Q: What is the target?

A: A DUF306 domain-containing protein from Actinosynnema, or possibly one domain of it.

Q: What are the sequences, and where is the site?

Target: MPRPAAMTRLLLLAFLLTACGHAPASEPPPPRGAFTATAATSQGEPRPFAPGTEVRATFTDDGRLVVHGGCNTLSGQVDAGGGELTLTEPSTTEMACDDPRTEQDRFLTALLTATPTWRLDGDTLHLTTQDAGLTLTRD

Starting binder: GFEEEMGYFMWYQYQNELKDDPEFKKLALKFFKLYQKDIEEAKEFFLYLLEKFPDLAEEFEKYLNQ

Structure prediction before any mutation:
């Protein structure tokens, strides 16, 4: 005869405890390699890239992030722990460019220095802050 | 050149007053995708946009005459 509903619920609780034991918190591996930006957002709206530019981000094997923004290059040490990118000792080149490229440098610098959350979904890397987003595809 | 000016002009217009027109915003984003991948197709689409939006054509003429 089947046991009462209380015993069935105890078995379900034991199964749930087993499931909790199956999912120890492990962080996904950090992004590595080269990515090309495919989309950006600012304040919830699509933001076009500066005309004639390509935004590239490289996560090097020695833990650096190097971003070519179309005018200047931003680089620094990067920690991807806790689902957030923390860029330390950021440096940038200081070339003078036109207004669209200068505004793009500002956008990328603001996003990357605001400790964005990251998510790697197959070959697609999403970087998100409260005010901005950048979507990149692995090369 | 014309291709560079067309790209800059569309970038400025996307930031400007026409941003309140949802159809213009959608078509402008299509223009930027074409601009990245096929400059000749982007140029033909730009000429279409100038016909579709007479105010855009007026603004482009002002832009070129600066």
């Amino acid at each position: 005869m089947p046991r009462p509903a209380a015993m069935t619920r105890l078995l379900l609780l034991a199964f749930l405890l087993t499931a909790c034991g199956h999912a120890p918190a492990s962080e996904p591996p950090p992004p590595r390699g080269a990515f090309t930006a495919t989309a950006a957002t600012s304040q919830g709206e699509p933001r076009p890239f500066a005309p004639g530019t390509e935004v590239r981000a490289t996560f090097t094997d020695d833990g650096r992030l190097v971003v070519h923004g179309g005018c200047n290059t931003l680089s620094g040490q990067v920690d991807a722990g806790g689902g957030e990118l923390t860029l330390t000792e950021p440096s940038t080149t200081e070339m003078a460019c036109d207004d669209p490229r200068t505004e793009q440098d500002r956008f990328l610098t603001a996003l990357l220095t605001a400790t964005p959350t990251w998510r790697l979904d197959g070959d697609t890397l999403h970087l998100t802050t409260q005010d901005a987003g950048l979507t990149l595809t692995r090369d | 050149g014309f291709e560079e000016e067309m790209g800059y002009f569309m970038w400025y217009q996307y930031q400007n007053e026409l941003k309140d027109d949802p159809e213009f915003k959608k078509l402008a984003l299509k223009f930027f995708k074409l601009y990245q991948k096929d400059i000749e197709e982007a140029k033909e689409f730009f000429l279409y946009l100038l016909e579709k939006f007479p105010d855009l054509a007026e603004e482009f003429e002002k832009y070129l005459n600066q």

A: Two binder helices face the target's proline-rich loop from Pro46 to Thr53, its nearby strand residue Thr38, and a largely acidic patch of Asp98, Asp99, Pro100 and Glu103. All structures and binding changes here are computed, not measured in a laboratory. Each variant changes one binder residue in the template, the best design so far, and replaces that template only if it does better.

Q: The binder's Leu29, in the second helix, rests on the target's Pro46. Is Leu29Trp predicted to be harmful or helpful?

A: Very harmful, apparently. No reliable bound arrangement emerges, perhaps because tryptophan is too bulky here.

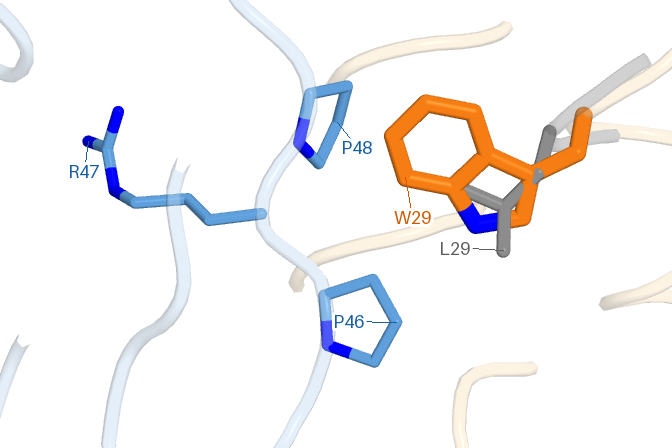
Leu29Trp near target Pro46, Arg47 and Pro48, with the old side chain gray, the new one orange and target residues blue. Here and below, any dashes link polar atoms that lie close in one sampled model; the discussion ignores those that don't recur across predictions.

Q: Gly7, in the first helix, grazes the target's Pro51. Does Gly7Leu reduce the predicted affinity?

A: Yes, sharply. The binder's placement becomes uncertain. Glycine may allow a close approach that leucine obstructs.

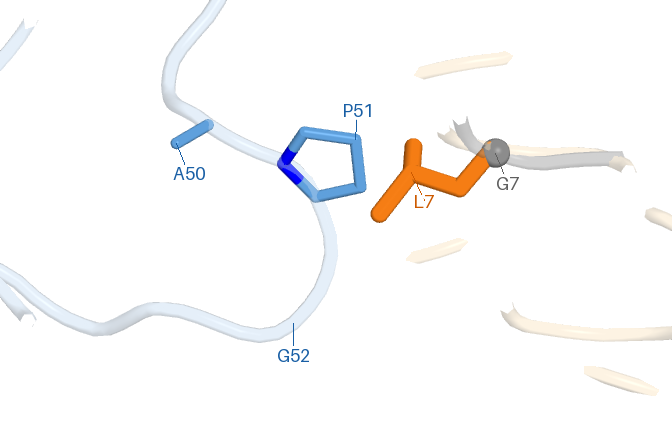
Gly7Leu, overlaid on the earlier design's pose, near target Ala50, Pro51 and Gly52.

Q: Phe32, in the second helix, lies against the target's Pro48. Would Phe32Val hurt the modelled grip?

A: Yes, it would weaken it greatly, leaving no convincing complex. Aromatic faces stack well on proline, and valine probably falls short.

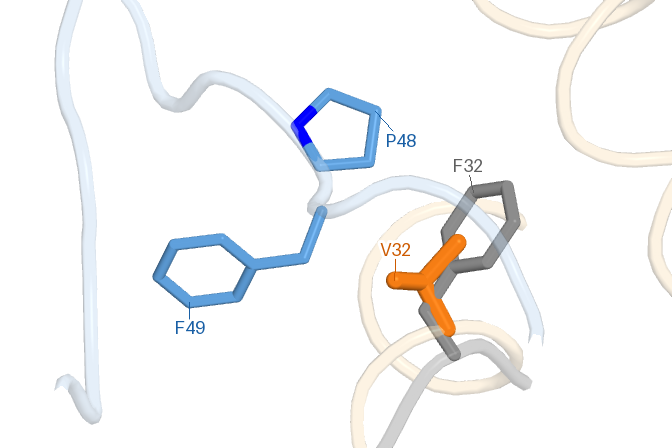
Phe32Val near target Pro48 and Phe49.

Q: Gln36, a turn further along, brushes the target's Phe49 and Thr53. In what direction, if any, would Gln36Lys move predicted binding?

A: Downward, with no dependable placement. Such light contacts don't explain the loss, though glutamine's neutral amide may suit the loop better than a charge.

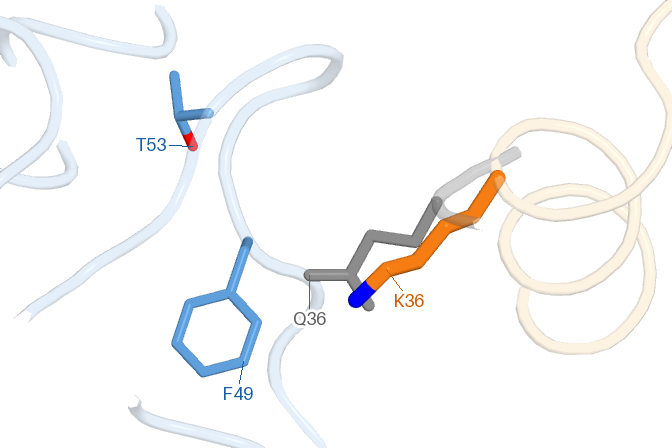
Gln36Lys near target Phe49 and Thr53.

Q: Tyr8, in the first helix, hydrogen-bonds to the target's Asp98 and leans on it and Pro100. Is Tyr8Ile expected to be harmful or helpful?

A: Helpful, apparently, and this variant becomes the template. Ile8 keeps the Pro100 contact, while the binder's Tyr12 now touches and hydrogen-bonds to the target's Asp99. The smaller side chain may let the helix settle closer. That seems to outweigh two costs: binder Glu4 nears the like-charged target Asp98, and binder Lys25 loses its salt bridge to target Glu45.

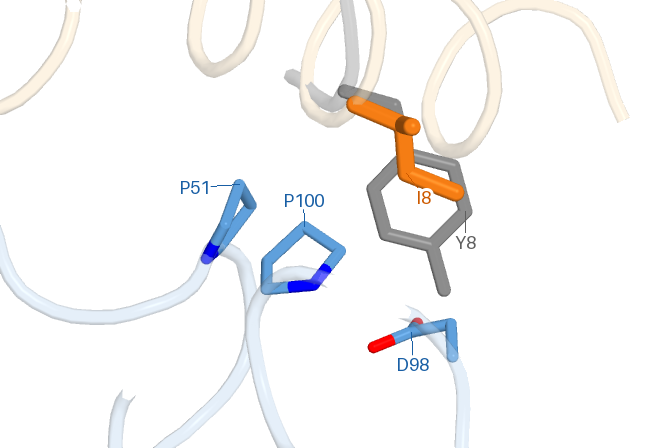
Tyr8Ile near target Pro51, Asp98 and Pro100.

Q: In this template, Gln36 just reaches the target's Thr53. Does Gln36Val reduce the computed affinity?

A: Yes, severely, and the docking becomes unreliable. Neither lysine nor valine substitutes well, which suggests the amide matters more than its faint contact implies.

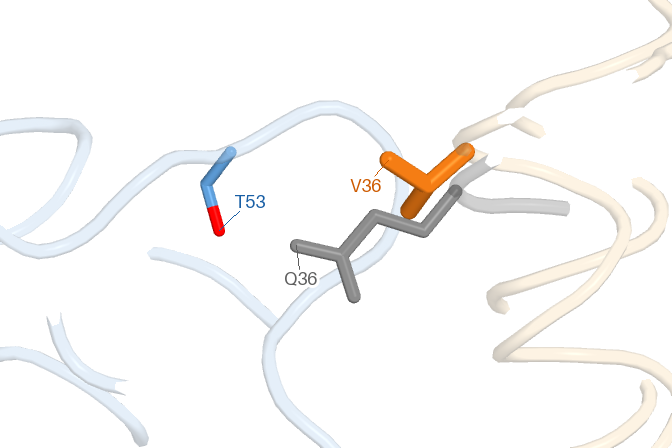
Gln36Val, overlaid on the earlier design's pose, near target Thr53.

Q: Ile8 sits on the target's Pro100. Would Ile8Met hurt the predicted grip?

A: Yes, it would weaken it. Methionine touches the target's Asp98 as well as Pro100, but a long, flexible chain may sit less firmly than a compact, branched one.

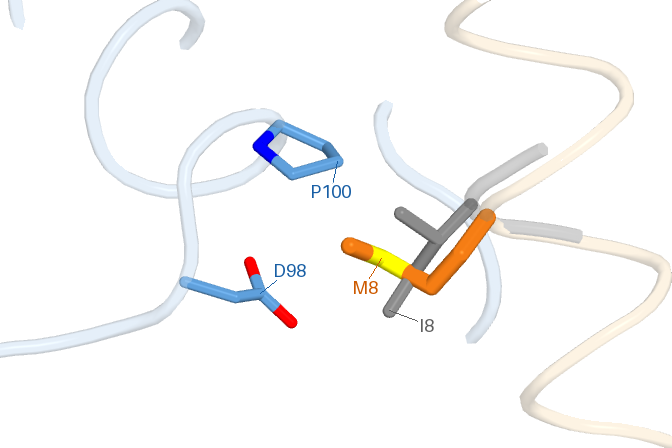
Ile8Met near target Asp98 and Pro100.

Q: Tyr35, in the second helix, lies on the target's Pro51. Which way, if any, would Tyr35Thr move modelled binding?

A: Upward, so the template now carries Tyr8Ile/Tyr35Thr. Threonine still touches Pro51 and adds a hydrogen bond to the target's Gly52 backbone. The binder's Trp11 leaves Pro51 and hydrogen-bonds to target Glu103, while binder Leu29 reaches Pro48 and Phe32 reaches Pro51. Removing the large ring probably lets the loop nestle in.

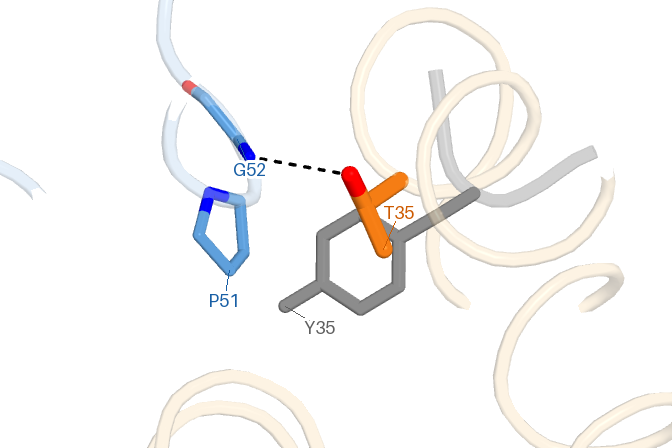
Tyr35Thr near target Pro51 and Gly52.

Q: Phe32 now spans the target's Pro48 and Pro51. Is Phe32Tyr predicted to harm or help?

A: To harm, and badly. The ring still meets those prolines, but the binder's Trp11 loses touch with target Arg47, Pro48 and Ala50. The added hydroxyl may disturb a snug fit that valine was too small to fill.

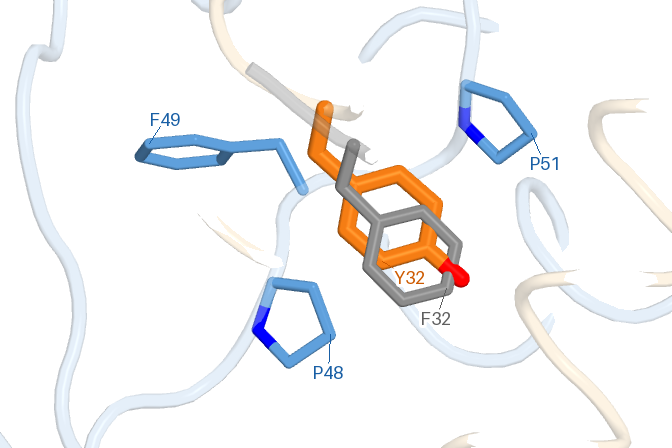
Phe32Tyr near target Pro48, Phe49 and Pro51.

Q: Tyr12, in the first helix, touches and hydrogen-bonds to the target's Asp99. Does Tyr12Phe lower the expected affinity?

A: Yes, steeply. The ring stays against Asp99, but the hydrogen bond is gone. Since only the hydroxyl is removed, its pairing with the carboxylate is probably what counts.

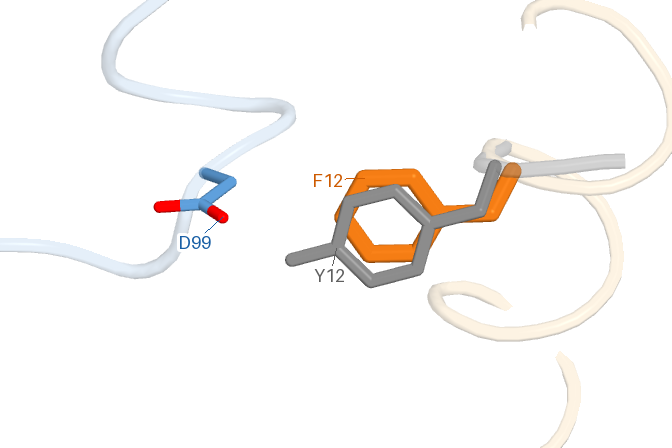
Tyr12Phe near target Asp99.

Q: Ile8 currently contacts the target's Asp98 and Pro100. Would Ile8Tyr, restoring the original residue, hurt the modelled grip?

A: Yes, it would weaken it greatly. Tyr8 keeps only Pro100, the binder's Tyr12 parts from target Asp99, and Trp11 no longer lies against target Glu103. This supports the idea that a bulky ring here holds its neighbours off the acidic patch.

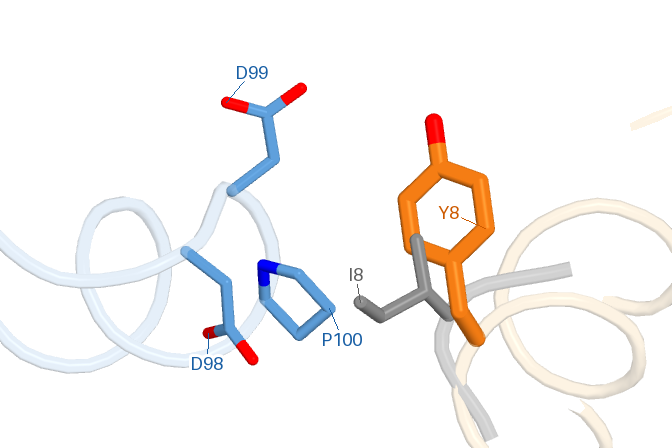
Ile8Tyr near target Asp98, Asp99 and Pro100.

Q: Tyr14, in the first helix, rests on the target's Pro48 and hydrogen-bonds to the Pro46 backbone. In what direction, if any, would Tyr14His move predicted binding?

A: Far downward, with no trustworthy bound position. Histidine is shorter and more polar, so it may neither reach the backbone nor cover the proline well.

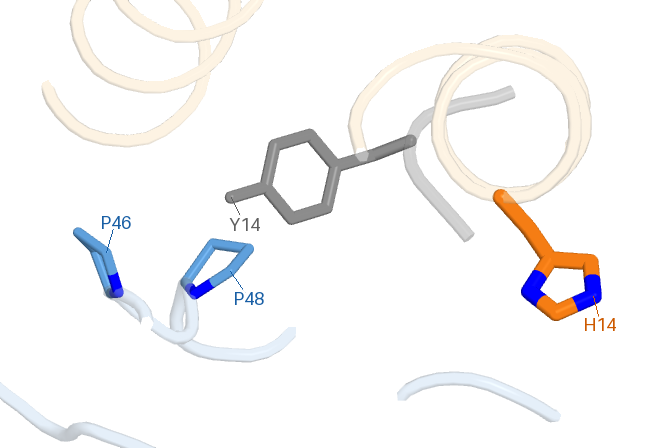
Tyr14His, overlaid on the earlier design's pose, near target Pro46 and Pro48.

Q: Its neighbour Gln15 has no lasting contact with the target. Is Gln15Asn harmful or helpful in the predictions?

A: Neither, apparently, so the template keeps glutamine. Asparagine makes no consistent contact either, which likely explains why shortening this side chain matters little.

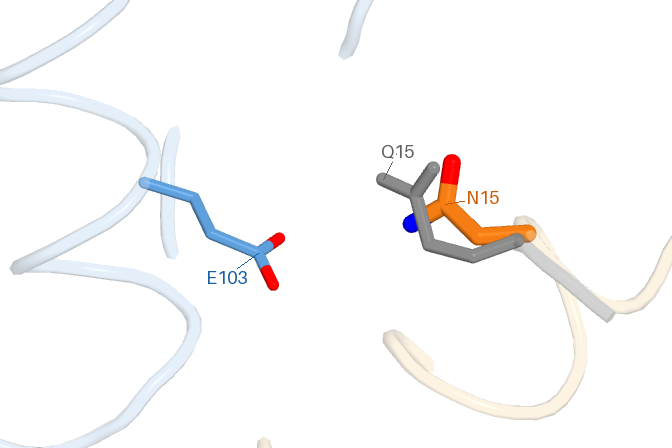
Gln15Asn near target Glu103.

Q: Ile8 still sits against the target's Asp98 and Pro100. Does Ile8Arg reduce the computed affinity?

A: Yes, it reduces it. Yet arginine forms a salt bridge with Asp98 and keeps Pro100, and the binder's Trp11 gains target Phe49 and Pro51. These contacts don't explain the drop. As with methionine and tyrosine, compact shape may matter more than added interactions.

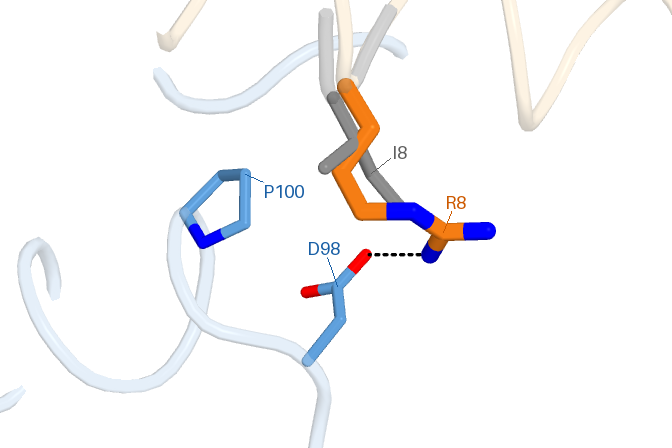
Ile8Arg near target Asp98 and Pro100.

Q: Thr35 touches the target's Pro51 and hydrogen-bonds to the Gly52 backbone. Would Thr35Val hurt the expected grip?

A: Yes, it would weaken it drastically. Valine has nearly the same shape and keeps Pro51, but the Gly52 bond disappears, as does the one between binder Trp11 and target Glu103. Smallness alone seems insufficient without the hydroxyl.

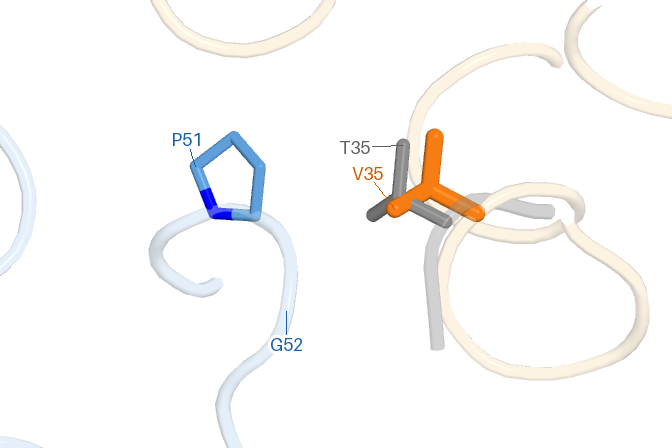
Thr35Val near target Pro51 and Gly52.

Q: Tyr14 retains its hold on the target's Pro48 and the Pro46 backbone. Which way, if any, would Tyr14Ile move modelled binding?

A: Downward. Isoleucine preserves the Pro48 contact but cannot make the hydrogen bond. Taken with histidine's larger loss, this suggests that a nonpolar surface does part of the job and tyrosine's long-reaching hydroxyl completes it.

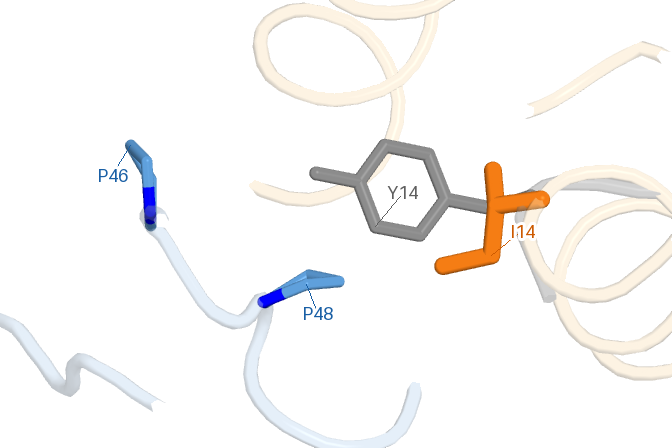
Tyr14Ile near target Pro46 and Pro48.

Q: Lys33, in the second helix, hydrogen-bonds to the backbone of the target's Thr38. Is Lys33Asn predicted to be harmful or helpful?

A: Very harmful, apparently. Asparagine finds no stable partner, and the binder's Trp11 slips off target Arg47 and Ala50. Lysine's length is probably needed to reach the strand.

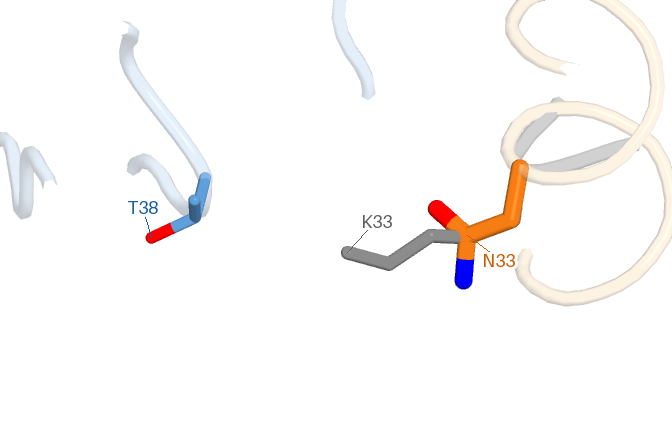
Lys33Asn near target Thr38.

Q: Which design is best overall?

A: The Tyr8Ile/Tyr35Thr template, which is predicted to bind far better than the starting design, with a confidently modelled interface.

Final binder: GFEEEMGIFMWYQYQNELKDDPEFKKLALKFFKLTQKDIEEAKEFFLYLLEKFPDLAEEFEKYLNQ

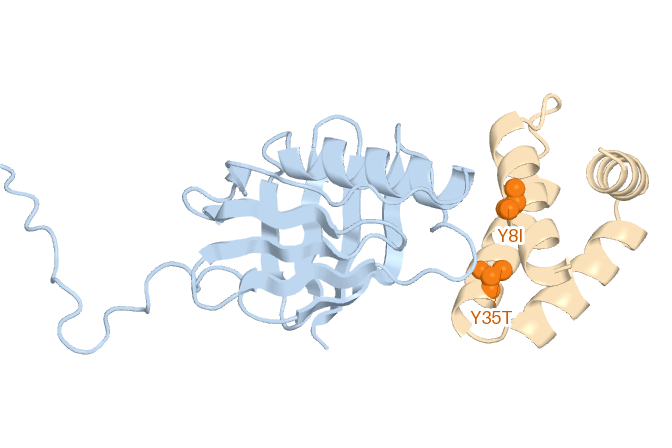
The whole final complex, with the target pale blue, the binder pale orange and side chains that differ from the start as orange spheres.

Q: What does this target want from a binder?

A: The predictions favor nonpolar cover for its prolines, edged with well-placed hydrogen bonds. The binder's Leu29, Phe32 and Tyr14 cover the loop around target Pro48. Trp11, never itself changed, links that loop to target Pro100 and Glu103. Position 8 does best with compact isoleucine against Pro100.

Hydroxyls are favored on binder Tyr12, Tyr14 and Thr35, which bond to target Asp99 and the backbones of Pro46 and Gly52, respectively. Long Lys33 reaches the target's Thr38 backbone, and in the final model Gln36 touches target Phe49 and bonds to the Thr53 backbone.

The predictions disfavor extra bulk at binder positions 7 and 29, long or aromatic side chains at 8, a large ring at 35, and either shrinking Phe32 or giving it a hydroxyl. They also argue against removing the hydrogen-bonding groups or shortening their reach, and against assuming that a new salt bridge will make up for a change in shape.